# Binder side chains at the surface of an ADP-ribose 1''-phosphate phosphatase

The binder covers an exposed strand edge, the hydrophobic side chains beside it and a largely acidic loop on an ADP-ribose 1''-phosphate phosphatase from Leotiomycetes. The structures and effects described here are a model's predictions, plausible but untested by experiment.

Target sequence: MTTPPPPSAVILKLSGDLYNIATENAVLVHSCNTRGDWDVGTSRRLRELFPIAYSRYRTHCQTHPRASLLGKTLLIPPQENEKWTTGKKQWIACLFTSHDYGKRKGESDGIVEATKGALQDLKAQLEELGWQEDGDEDYGREERGGEGVPGEIWACKFNSKNFGVEWERSLAVMEEVGLKMFLVNDK

Starting 67-residue minibinder: MDSEKEIEELLERLEKKFSELKKSGKINIDPRYVARVLRKQFKYLVKNNKESIEVEESDDSVVIDIS

The predicted pose of the binder on its target:
Amino acid sequence: MTTPPPPSAVILKLSGDLYNIATENAVLVHSCNTRGDWDVGTSRRLRELFPIAYSRYRTHCQTHPRASLLGKTLLIPPQENEKWTTGKKQWIACLFTSHDYGKRKGESDGIVEATKGALQDLKAQLEELGWQEDGDEDYGREERGGEGVPGEIWACKFNSKNFGVEWERSLAVMEEVGLKMFLVNDK
Amino acid sequence: MDSEKEIEELLERLEKKFSELKKSGKINIDPRYVARVLRKQFKYLVKNNKESIEVEESDDSVVIDIS
């Protein structure tokens, strides 16, 4: 037993509608292109539920050099009016993992490398906002989330449908970075 | 008659399962914390959305199906 398996990044697997079942203050993680386009695949429901966050994502892509976005995360706090679309305050984390989508998307190795950078950037931003890393196996800590503090990470299998990257590769990167999530199989 | 009781019974079962998974190294998070998060969310979902909650258990995981 020279190389024990790494601890899983998956707290729980759930099945259902990500946006409905994710908690108040959840950090909804989504892999994104740098073009500012959420119209493809599973991104459409995200755009429908969070039109203000979409506008911020699109503006961010339009006002920054696209090379500077790749491997970074735009973390969008709950927008005041968006609680009416989901009934909850939720954060949206846009992981910039590819410049384009479809046949012009980046190669899988590049997407995986950008995912690592974006997740490291996300972790740093969450820690700056008051997140504390999970400690040892001691229990009794306060629930994440609160006044201005992001809650737990909730995600579908990012990079899989929209960029065609095997899920295990993205999951392994998240485990390496030391982030954990509630994983939703969104049908 | 008593959907709150059914939710609490489910959560008690899940917390026991989370404890087993924690002991076996499959998860590394407080079972009580996870159960507390789920209690709030299950009550919200049942009250507001009338969804069903089904649980599938295995030796190394648990999957929660909300439909």
């Amino acid at each position: 037993m020279t190389t024990p398996p790494p601890p899983s990044a998956v707290i729980l697997k759930l099945s259902g509608d990500l946006y409905n079942i994710a908690t108040e203050n959840a950090v909804l993680v989504h892999s994104c292109n740098t073009r500012g386009d959420w119209d493809v695949g599973t991104s459409r429901r995200l755009r429908e539920l969070f039109p203000i966050a979409y506008s911020r994502y699109r503006t961010h892509c339009q006002t920054h050099p696209r090379a500077s976005l790749l491997g970074k995360t735009l973390l969008i706090p709950p927008q005041e009016n968006e609680k009416w679309t989901t009934g909850k305050k939720q954060w949206i984390a846009c992981l910039f993992t590819s410049h384009d989508y479809g046949k012009r998307k980046g190669e899988s190795d590049g997407i995986v490398e950008a995912t690592k950078g974006a997740l490291q950037d996300l972790k740093a931003q969450l820690e700056e906002l008051g997140w504390q890393e999970d400690g040892d196996e001691d229990y009794g800590r306060e629930e994440r989330g609160g006044e201005g503090v992001p809650g737990e990470i909730w995600a579908c299998k990012f990079n899989s449908k929209n960029f065609g990257v095997e899920w295990e590769r993205s999951l392994a990167v998240m485990e390496e970075v030391g982030l954990k999530m509630f994983l939703v199989n969104d049908k | 008659m008593d959907s709150e009781k059914e939710i609490e019974e489910l959560l008690e079962r899940l917390e026991k399962k989370f404890s087993e998974l924690k002991k076996s190294g499959k998860i590394n998070i407080d079972p009580r914390y996870v159960a507390r998060v789920l209690r709030k969310q299950f009550k919200y979902l049942v009250k507001n959305n009338k969804e069903s909650i089904e649980v599938e258990e295995s030796d190394d995981s648990v999957v929660i199906d909300i439909s």

Each candidate changes the reference, the best design so far. Changed residues belong to the binder, and target residues are marked as such.

## Ile64→Tyr and Asp65→His

In the binder's second strand, Ile64 makes backbone hydrogen bonds with target Lys13 and Ser15 and touches target Leu14, while Asp65 rests against target Ser15. Do these changes give better predicted affinity than the reference has?

No, predicted affinity is poorer. The strand pairing survives and Tyr64 adds target Leu12, but binder Arg36 and Val37 lose contacts with the acidic loop. The bulkier pair may seat the binder less well.

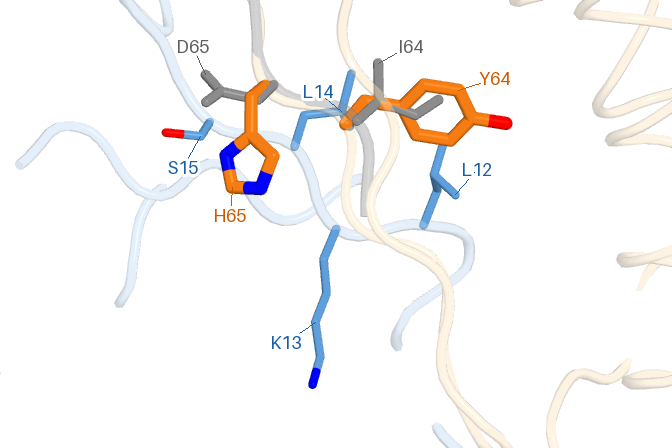
Ile64→Tyr and Asp65→His beside target Leu12 to Ser15, with old side chains gray, new ones orange and target residues blue. These views use one predicted model apiece and draw its polar contacts as dashes; the text follows the consensus of the predictions, so the two can differ.

## Arg36→Tyr and Asp65→Asn

Arg36, in the second helix, hydrogen-bonds to the backbone of target Arg141; Asp65 meets target Ser15. What is the expected effect on binding?

Essentially none. Tyr36 bonds to target Glu143 instead, and Asn65 only grazes target Ser15. One polar contact seems to replace another.

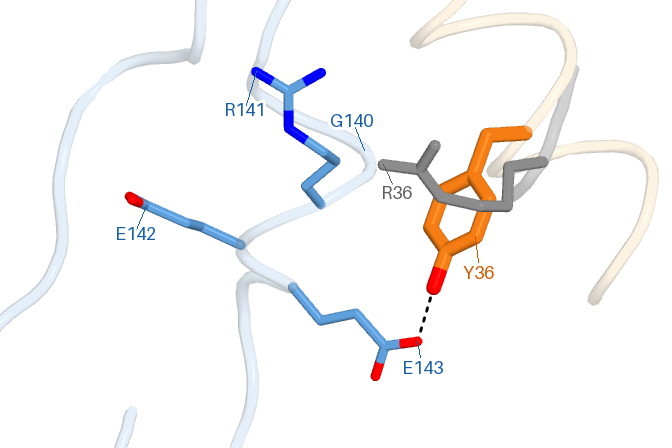
Arg36→Tyr beside target Gly140 to Glu143.

## Gln41→Val and Val62→Ile

Gln41, in the second helix, hydrogen-bonds to the target backbone from Asn20 to Ala22. Strand residue Val62 brushes target Leu12 and Lys13. How does recognition of the target change?

Predicted recognition improves greatly, and this becomes the reference. Val41 gives up the hydrogen bonds and meets target Trp154, while Ile62 remains marginal. A compact hydrophobic group probably suits this site, although neither change is tried alone.

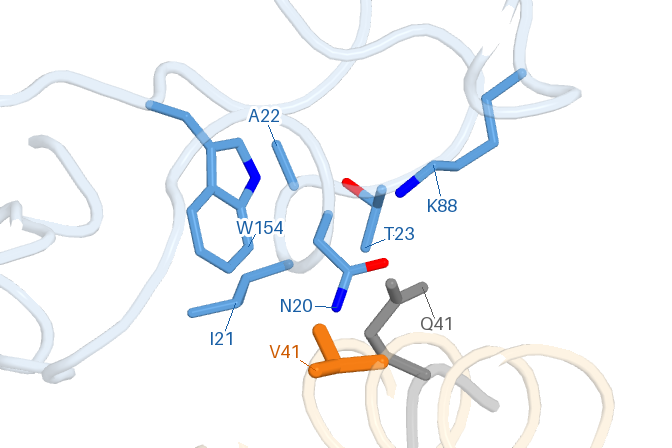
Gln41→Val among target Asn20, Ile21, Thr23 and Trp154.

## Tyr33→His and Val37→Thr

On the second helix, Tyr33 touches target Arg141 and Phe182, and Val37 touches target Glu152 and Phe182. Is this candidate a weaker binder?

Yes, it is predicted to be weaker. Both new residues hydrogen-bond to target Glu152, and His33 also to target Glu137, but position 33 leaves target Phe182. Polar bonds, which compete with water, may not repay the lost hydrophobic cover.

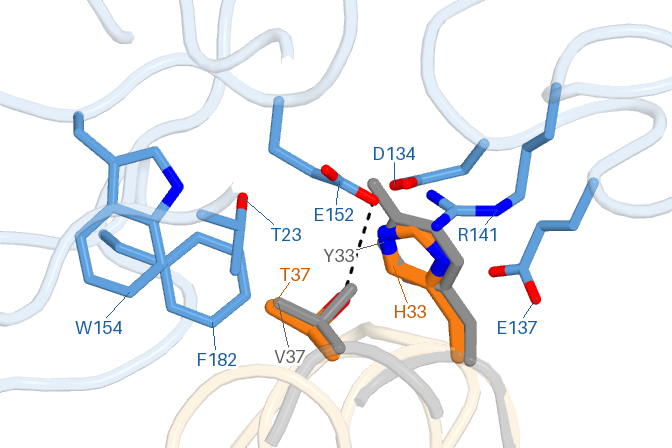
Tyr33→His and Val37→Thr near target Glu137, Glu152 and Phe182.

## Val41→Leu and Leu45→Met

Val41 lies against target Trp154, and Leu45, a turn further along, skims target Asn20. Would ordering this candidate give a better binder?

No, the prediction is a far worse one. Leu41 meets target Ile21 instead of Trp154, and Met45 finds no lasting partner. Position 41 may need a particular shape as well as hydrophobicity.

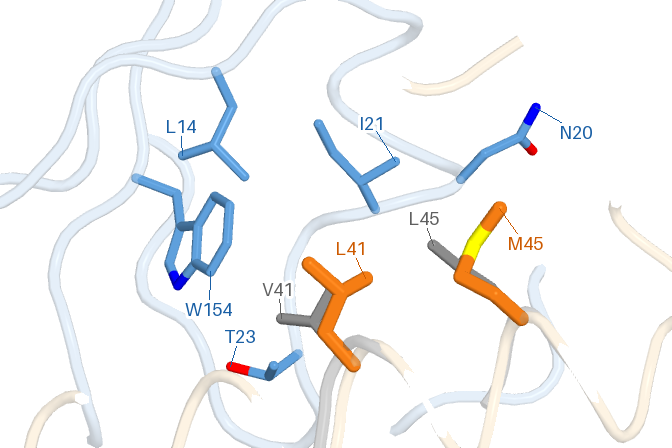
Val41→Leu and Leu45→Met near target Asn20, Ile21 and Trp154.

## Tyr33→Trp, Tyr44→Asn, Glu51→Ala and Asp65→Lys

Tyr33 touches target Arg141 and Phe182. Helical Tyr44 bonds to the backbone of target Thr86 and leans on target Lys88. Loop residue Glu51 bonds to target Asn20, and Asp65 forms a salt bridge with target Lys187. Does affinity rise?

No, computed affinity is about equal. Those polar bonds disappear, while Trp33 spreads across target Ile11, Asp134, Gly135, Glu152 and Phe182. Either the larger ring compensates or the bonds contribute little.

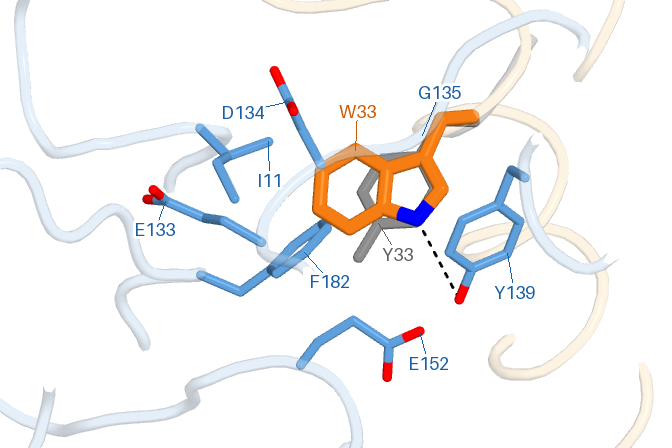
Tyr33→Trp among target Ile11, Asp134, Glu152 and Phe182.

## Ile27→Phe and Lys40→Arg

Loop residue Ile27 has no persistent target partner. Helical Lys40 touches target Thr23 and forms a salt bridge with target Glu152. What should these changes do to binding?

They are expected to enhance it, and both are carried forward. Arg40 bridges target Glu143 as well as Glu152, and Phe27 lightly touches target Ile11. Arginine's broad charged group plausibly suits the clustered carboxylates, though the phenylalanine may contribute.

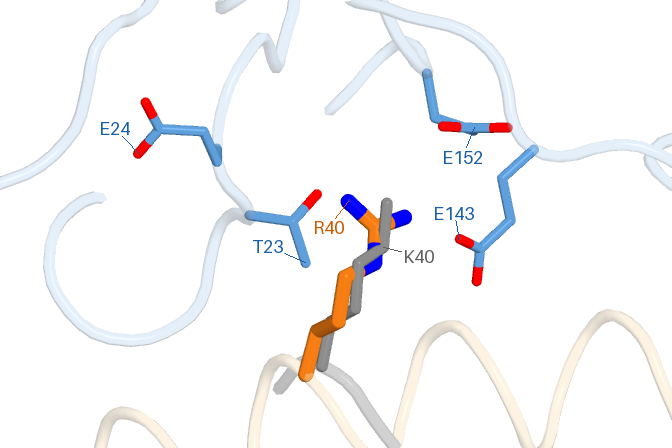
Lys40→Arg near target Thr23, Glu143 and Glu152.

## Ile64→Leu and Ile66→Val

Both isoleucines pair through their backbones with target Ser15; Ile64 touches target Leu14, and Ile66 target Ile21. How is recognition altered?

It worsens sharply in the model. These contacts persist and Val66 adds a backbone bond to target Lys187, though binder Tyr33 leaves target Phe182. The local contacts do not explain so large a drop.

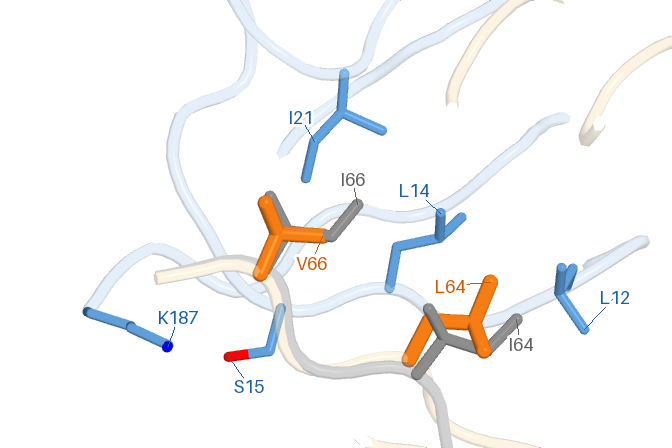
Ile66→Val and Ile64→Leu near target Leu14, Ser15, Ile21 and Lys187.

## Lys50→Asp and Glu51→Leu

In the loop after the second helix, Lys50 has no stable target contact, while Glu51 hydrogen-bonds to target Asn20. Do these changes weaken binding?

Yes, predicted binding is weaker. Leu51 touches target Asn20 without bonding, and Asp50 stays unengaged. Alanine at 51 was tolerated in another combination, so the missing bond is an incomplete explanation.

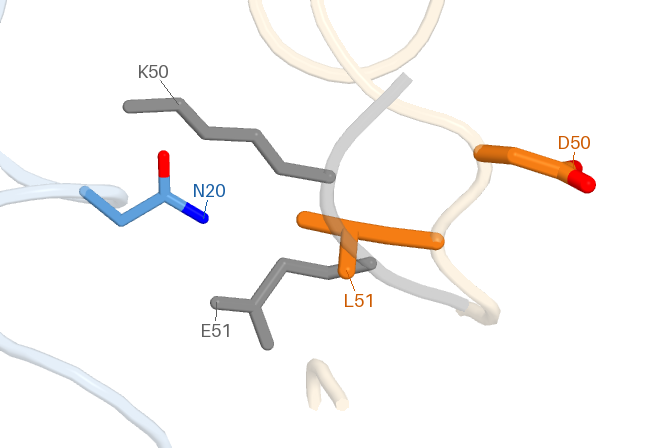
Glu51→Leu and Lys50→Asp with target Asn20.

## Tyr44→His and Asp65→Lys

Tyr44 engages target Thr86 and Lys88; Asp65 engages target Ser15 and Lys187. Would this be a better binder to order?

No, it is predicted to be equivalent. His44 keeps target Lys88 and Lys65 keeps target Ser15. The lost hydrogen bond and salt bridge appear dispensable.

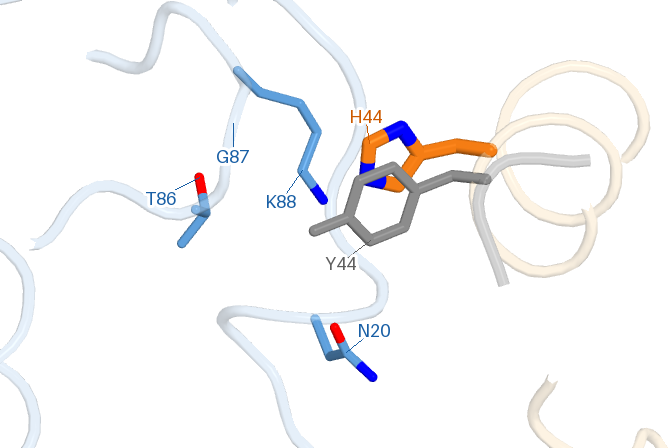
Tyr44→His beside target Thr86 and Lys88.

## Tyr33→Trp, Val37→Tyr, Tyr44→Asp and Asp65→Gln

Tyr33 now touches target Ile11, Gly140, Glu152 and Phe182, with Val37 also on target Phe182. Tyr44 and Asp65 reach target Lys88 and Lys187, respectively. Is affinity better than the reference's?

No, modelled affinity is much poorer. Tyr37 hydrogen-bonds to target Thr23 and Trp154, Trp33 moves toward target Glu142, Asp44 disengages and Gln65 retains only target Ser15. The binder sits differently, perhaps because large rings on adjacent turns crowd the interface.

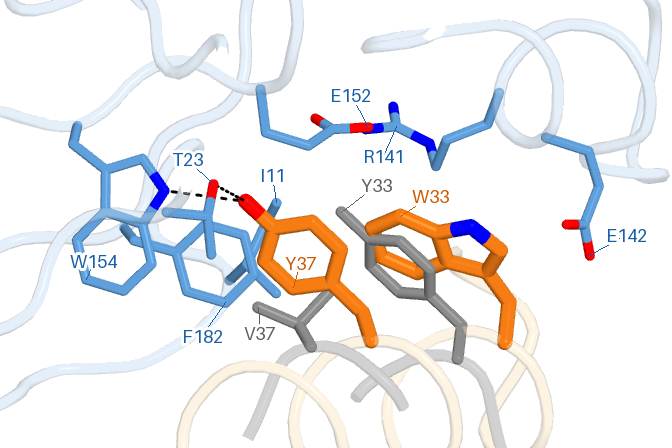
Tyr33→Trp and Val37→Tyr near target Thr23, Glu152, Trp154 and Phe182.

## Val34→Ile and Arg36→Lys

Helical Val34 grazes target Ile11 and Leu12, and Arg36 bonds to the backbone of target Arg141. What effect is expected?

Binding is expected to diminish. Ile34 brushes only target Ile11, and Lys36 bonds to the backbone of target Tyr139. These small differences offer no clear cause.

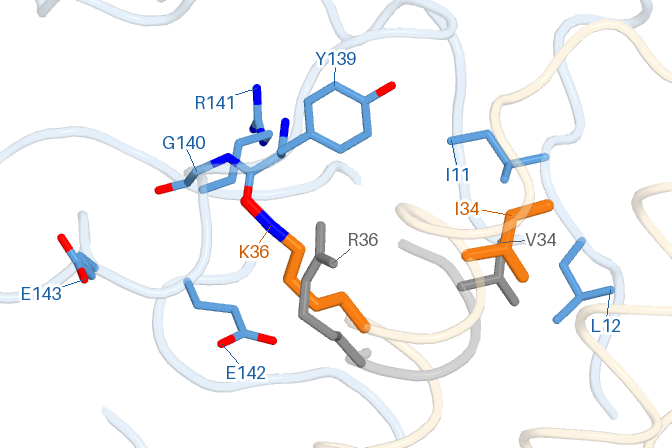
Arg36→Lys and Val34→Ile near target Ile11, Leu12, Tyr139 and Arg141.

## Tyr44→Leu and Ile64→Leu

Tyr44 contacts target Thr86 and Lys88, and Ile64 contacts target Leu14 and Ser15. What happens to recognition?

Predicted recognition worsens. Leu44 keeps only target Lys88. Leu64 adds target Leu12 and Lys13, yet binder Tyr33 again leaves target Phe182. Isoleucine's branching, which favors strands, may position the binder better.

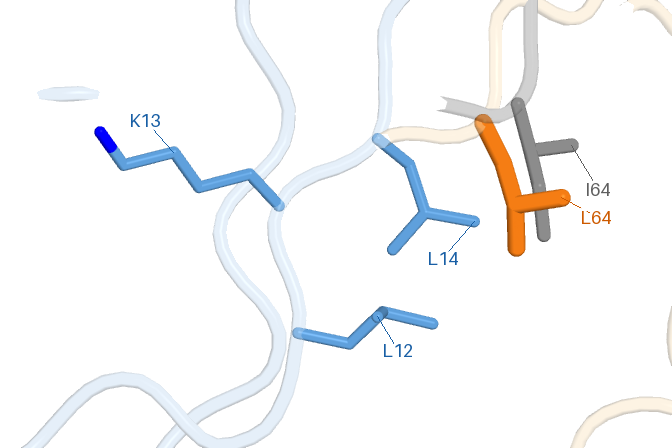
Ile64→Leu beside target Leu12, Lys13 and Leu14.

## Tyr33→His and Ile66→Phe

Tyr33 spans target Ile11, Gly140, Glu152 and Phe182, while Ile66 rests on target Ile21. Is this candidate weaker?

Yes, far weaker by prediction. Phe66 adds target Leu14 and a backbone bond to target Lys187, but His33 retains only target Glu152. The smaller, more polar ring probably covers too little, though Phe66 may share the blame.

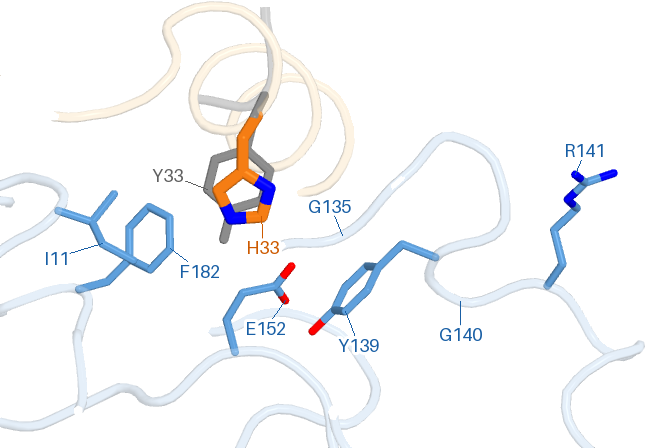
Tyr33→His near target Ile11, Gly140, Glu152 and Phe182.

## Val37→Ile and Val41→Pro

Val37 touches target Phe182, and Val41 touches target Ile21 and Trp154. Would ordering this pair bring an improvement?

No, a much worse binder is predicted. Ile37 keeps its partner, but Pro41 loses target Trp154, and binder Tyr44 loses its contacts. Proline lacks the amide hydrogen a helix needs and may distort this one.

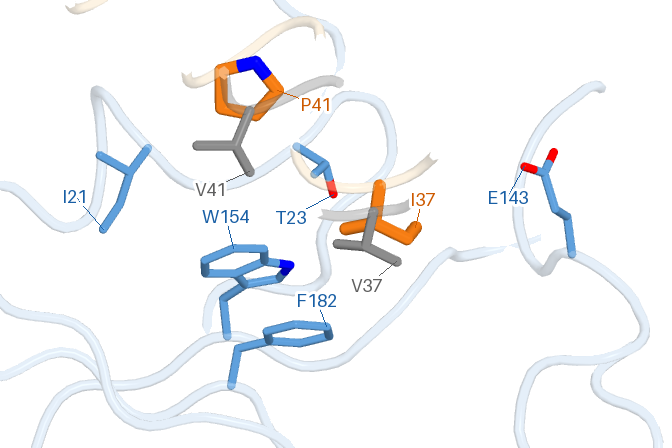
Val37→Ile and Val41→Pro near target Ile21, Trp154 and Phe182.

## Leu38→Phe and Tyr44→Thr

Helical Leu38 lies against target Leu12, and Tyr44 reaches target Thr86 and Lys88. Does affinity improve?

No, predicted affinity falls steeply. Phe38 adds target Leu14, Thr44 scarcely reaches the target, and binder Tyr33 and Leu45 lose contacts. Since other smaller residues at 44 were tolerated, crowding by Phe38 is a reasonable suspect.

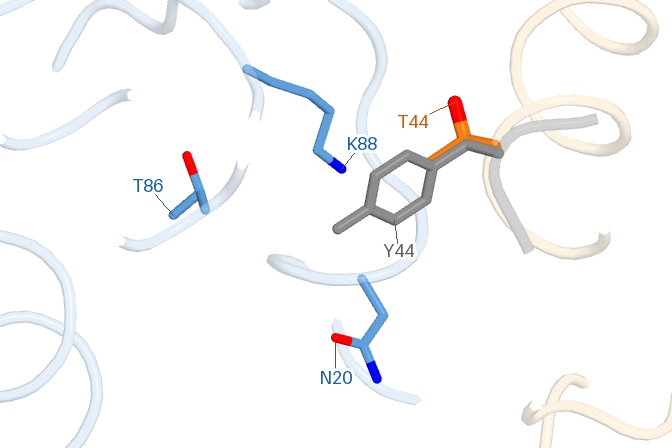
Tyr44→Thr near target Asn20, Thr86 and Lys88.

## Ser3→Asn, Lys26→Leu, Ile29→Trp and Tyr33→Trp

Ser3, in the first helix, and loop residue Lys26 make no lasting target contacts. Loop residue Ile29 touches target Ile11, as does Tyr33, which also meets target Gly140, Glu152 and Phe182. What is the expected effect on binding?

Binding is expected to strengthen, and all these changes are kept. The binder resettles with Trp29 against target Ser8, Ala9 and Lys180 to Phe182, and Trp33 against target Asp134, Glu152, Lys180 and Phe182. Leu26 brushes the target's N-terminal segment; Asn3 stays free. Broader aromatic coverage probably helps, but no change is isolated, and Trp33 has had mixed results.

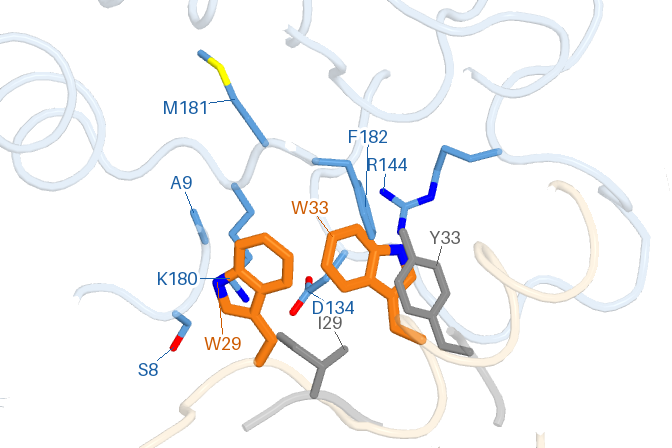
Tyr33→Trp and Ile29→Trp near target Ser8, Ala9, Asp134, Lys180 and Phe182.

## The resulting design

This last candidate is the best overall, with a confidently modelled interface and far better predicted binding than the start. It carries Ser3→Asn, Lys26→Leu, Ile27→Phe, Ile29→Trp, Tyr33→Trp, Lys40→Arg, Gln41→Val and Val62→Ile.

Final sequence: MDNEKEIEELLERLEKKFSELKKSGLFNWDPRWVARVLRRVFKYLVKNNKESIEVEESDDSIVIDIS

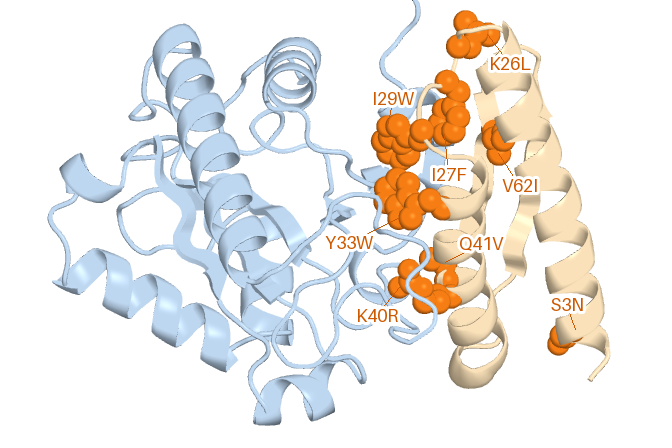
The final complex, with the target pale blue, the binder pale orange and side chains that differ from the start as orange spheres.

## What the target wants

Because changes came in groups, these preferences are inferences. The predictions favor a binder strand paired with target Ile11 to Ser15, with isoleucines at 64 and 66 against target Leu14 and Ile21. They favor large aromatics at 29 and 33 around target Phe182, and phenylalanine at 27 beside target Ser8 and Ile11. Along the helix, they favor compact valines at 37 and 41, against target Phe182 and Trp154, and arginine at 40 near target Glu143 and Glu152.

Positions 44 and 65 tolerate some substitutions. The predictions argue against histidine at 33, extra bulk at 37 or 38, leucine or proline at 41, and replacing the isoleucines at 64 and 66, even where that adds contacts.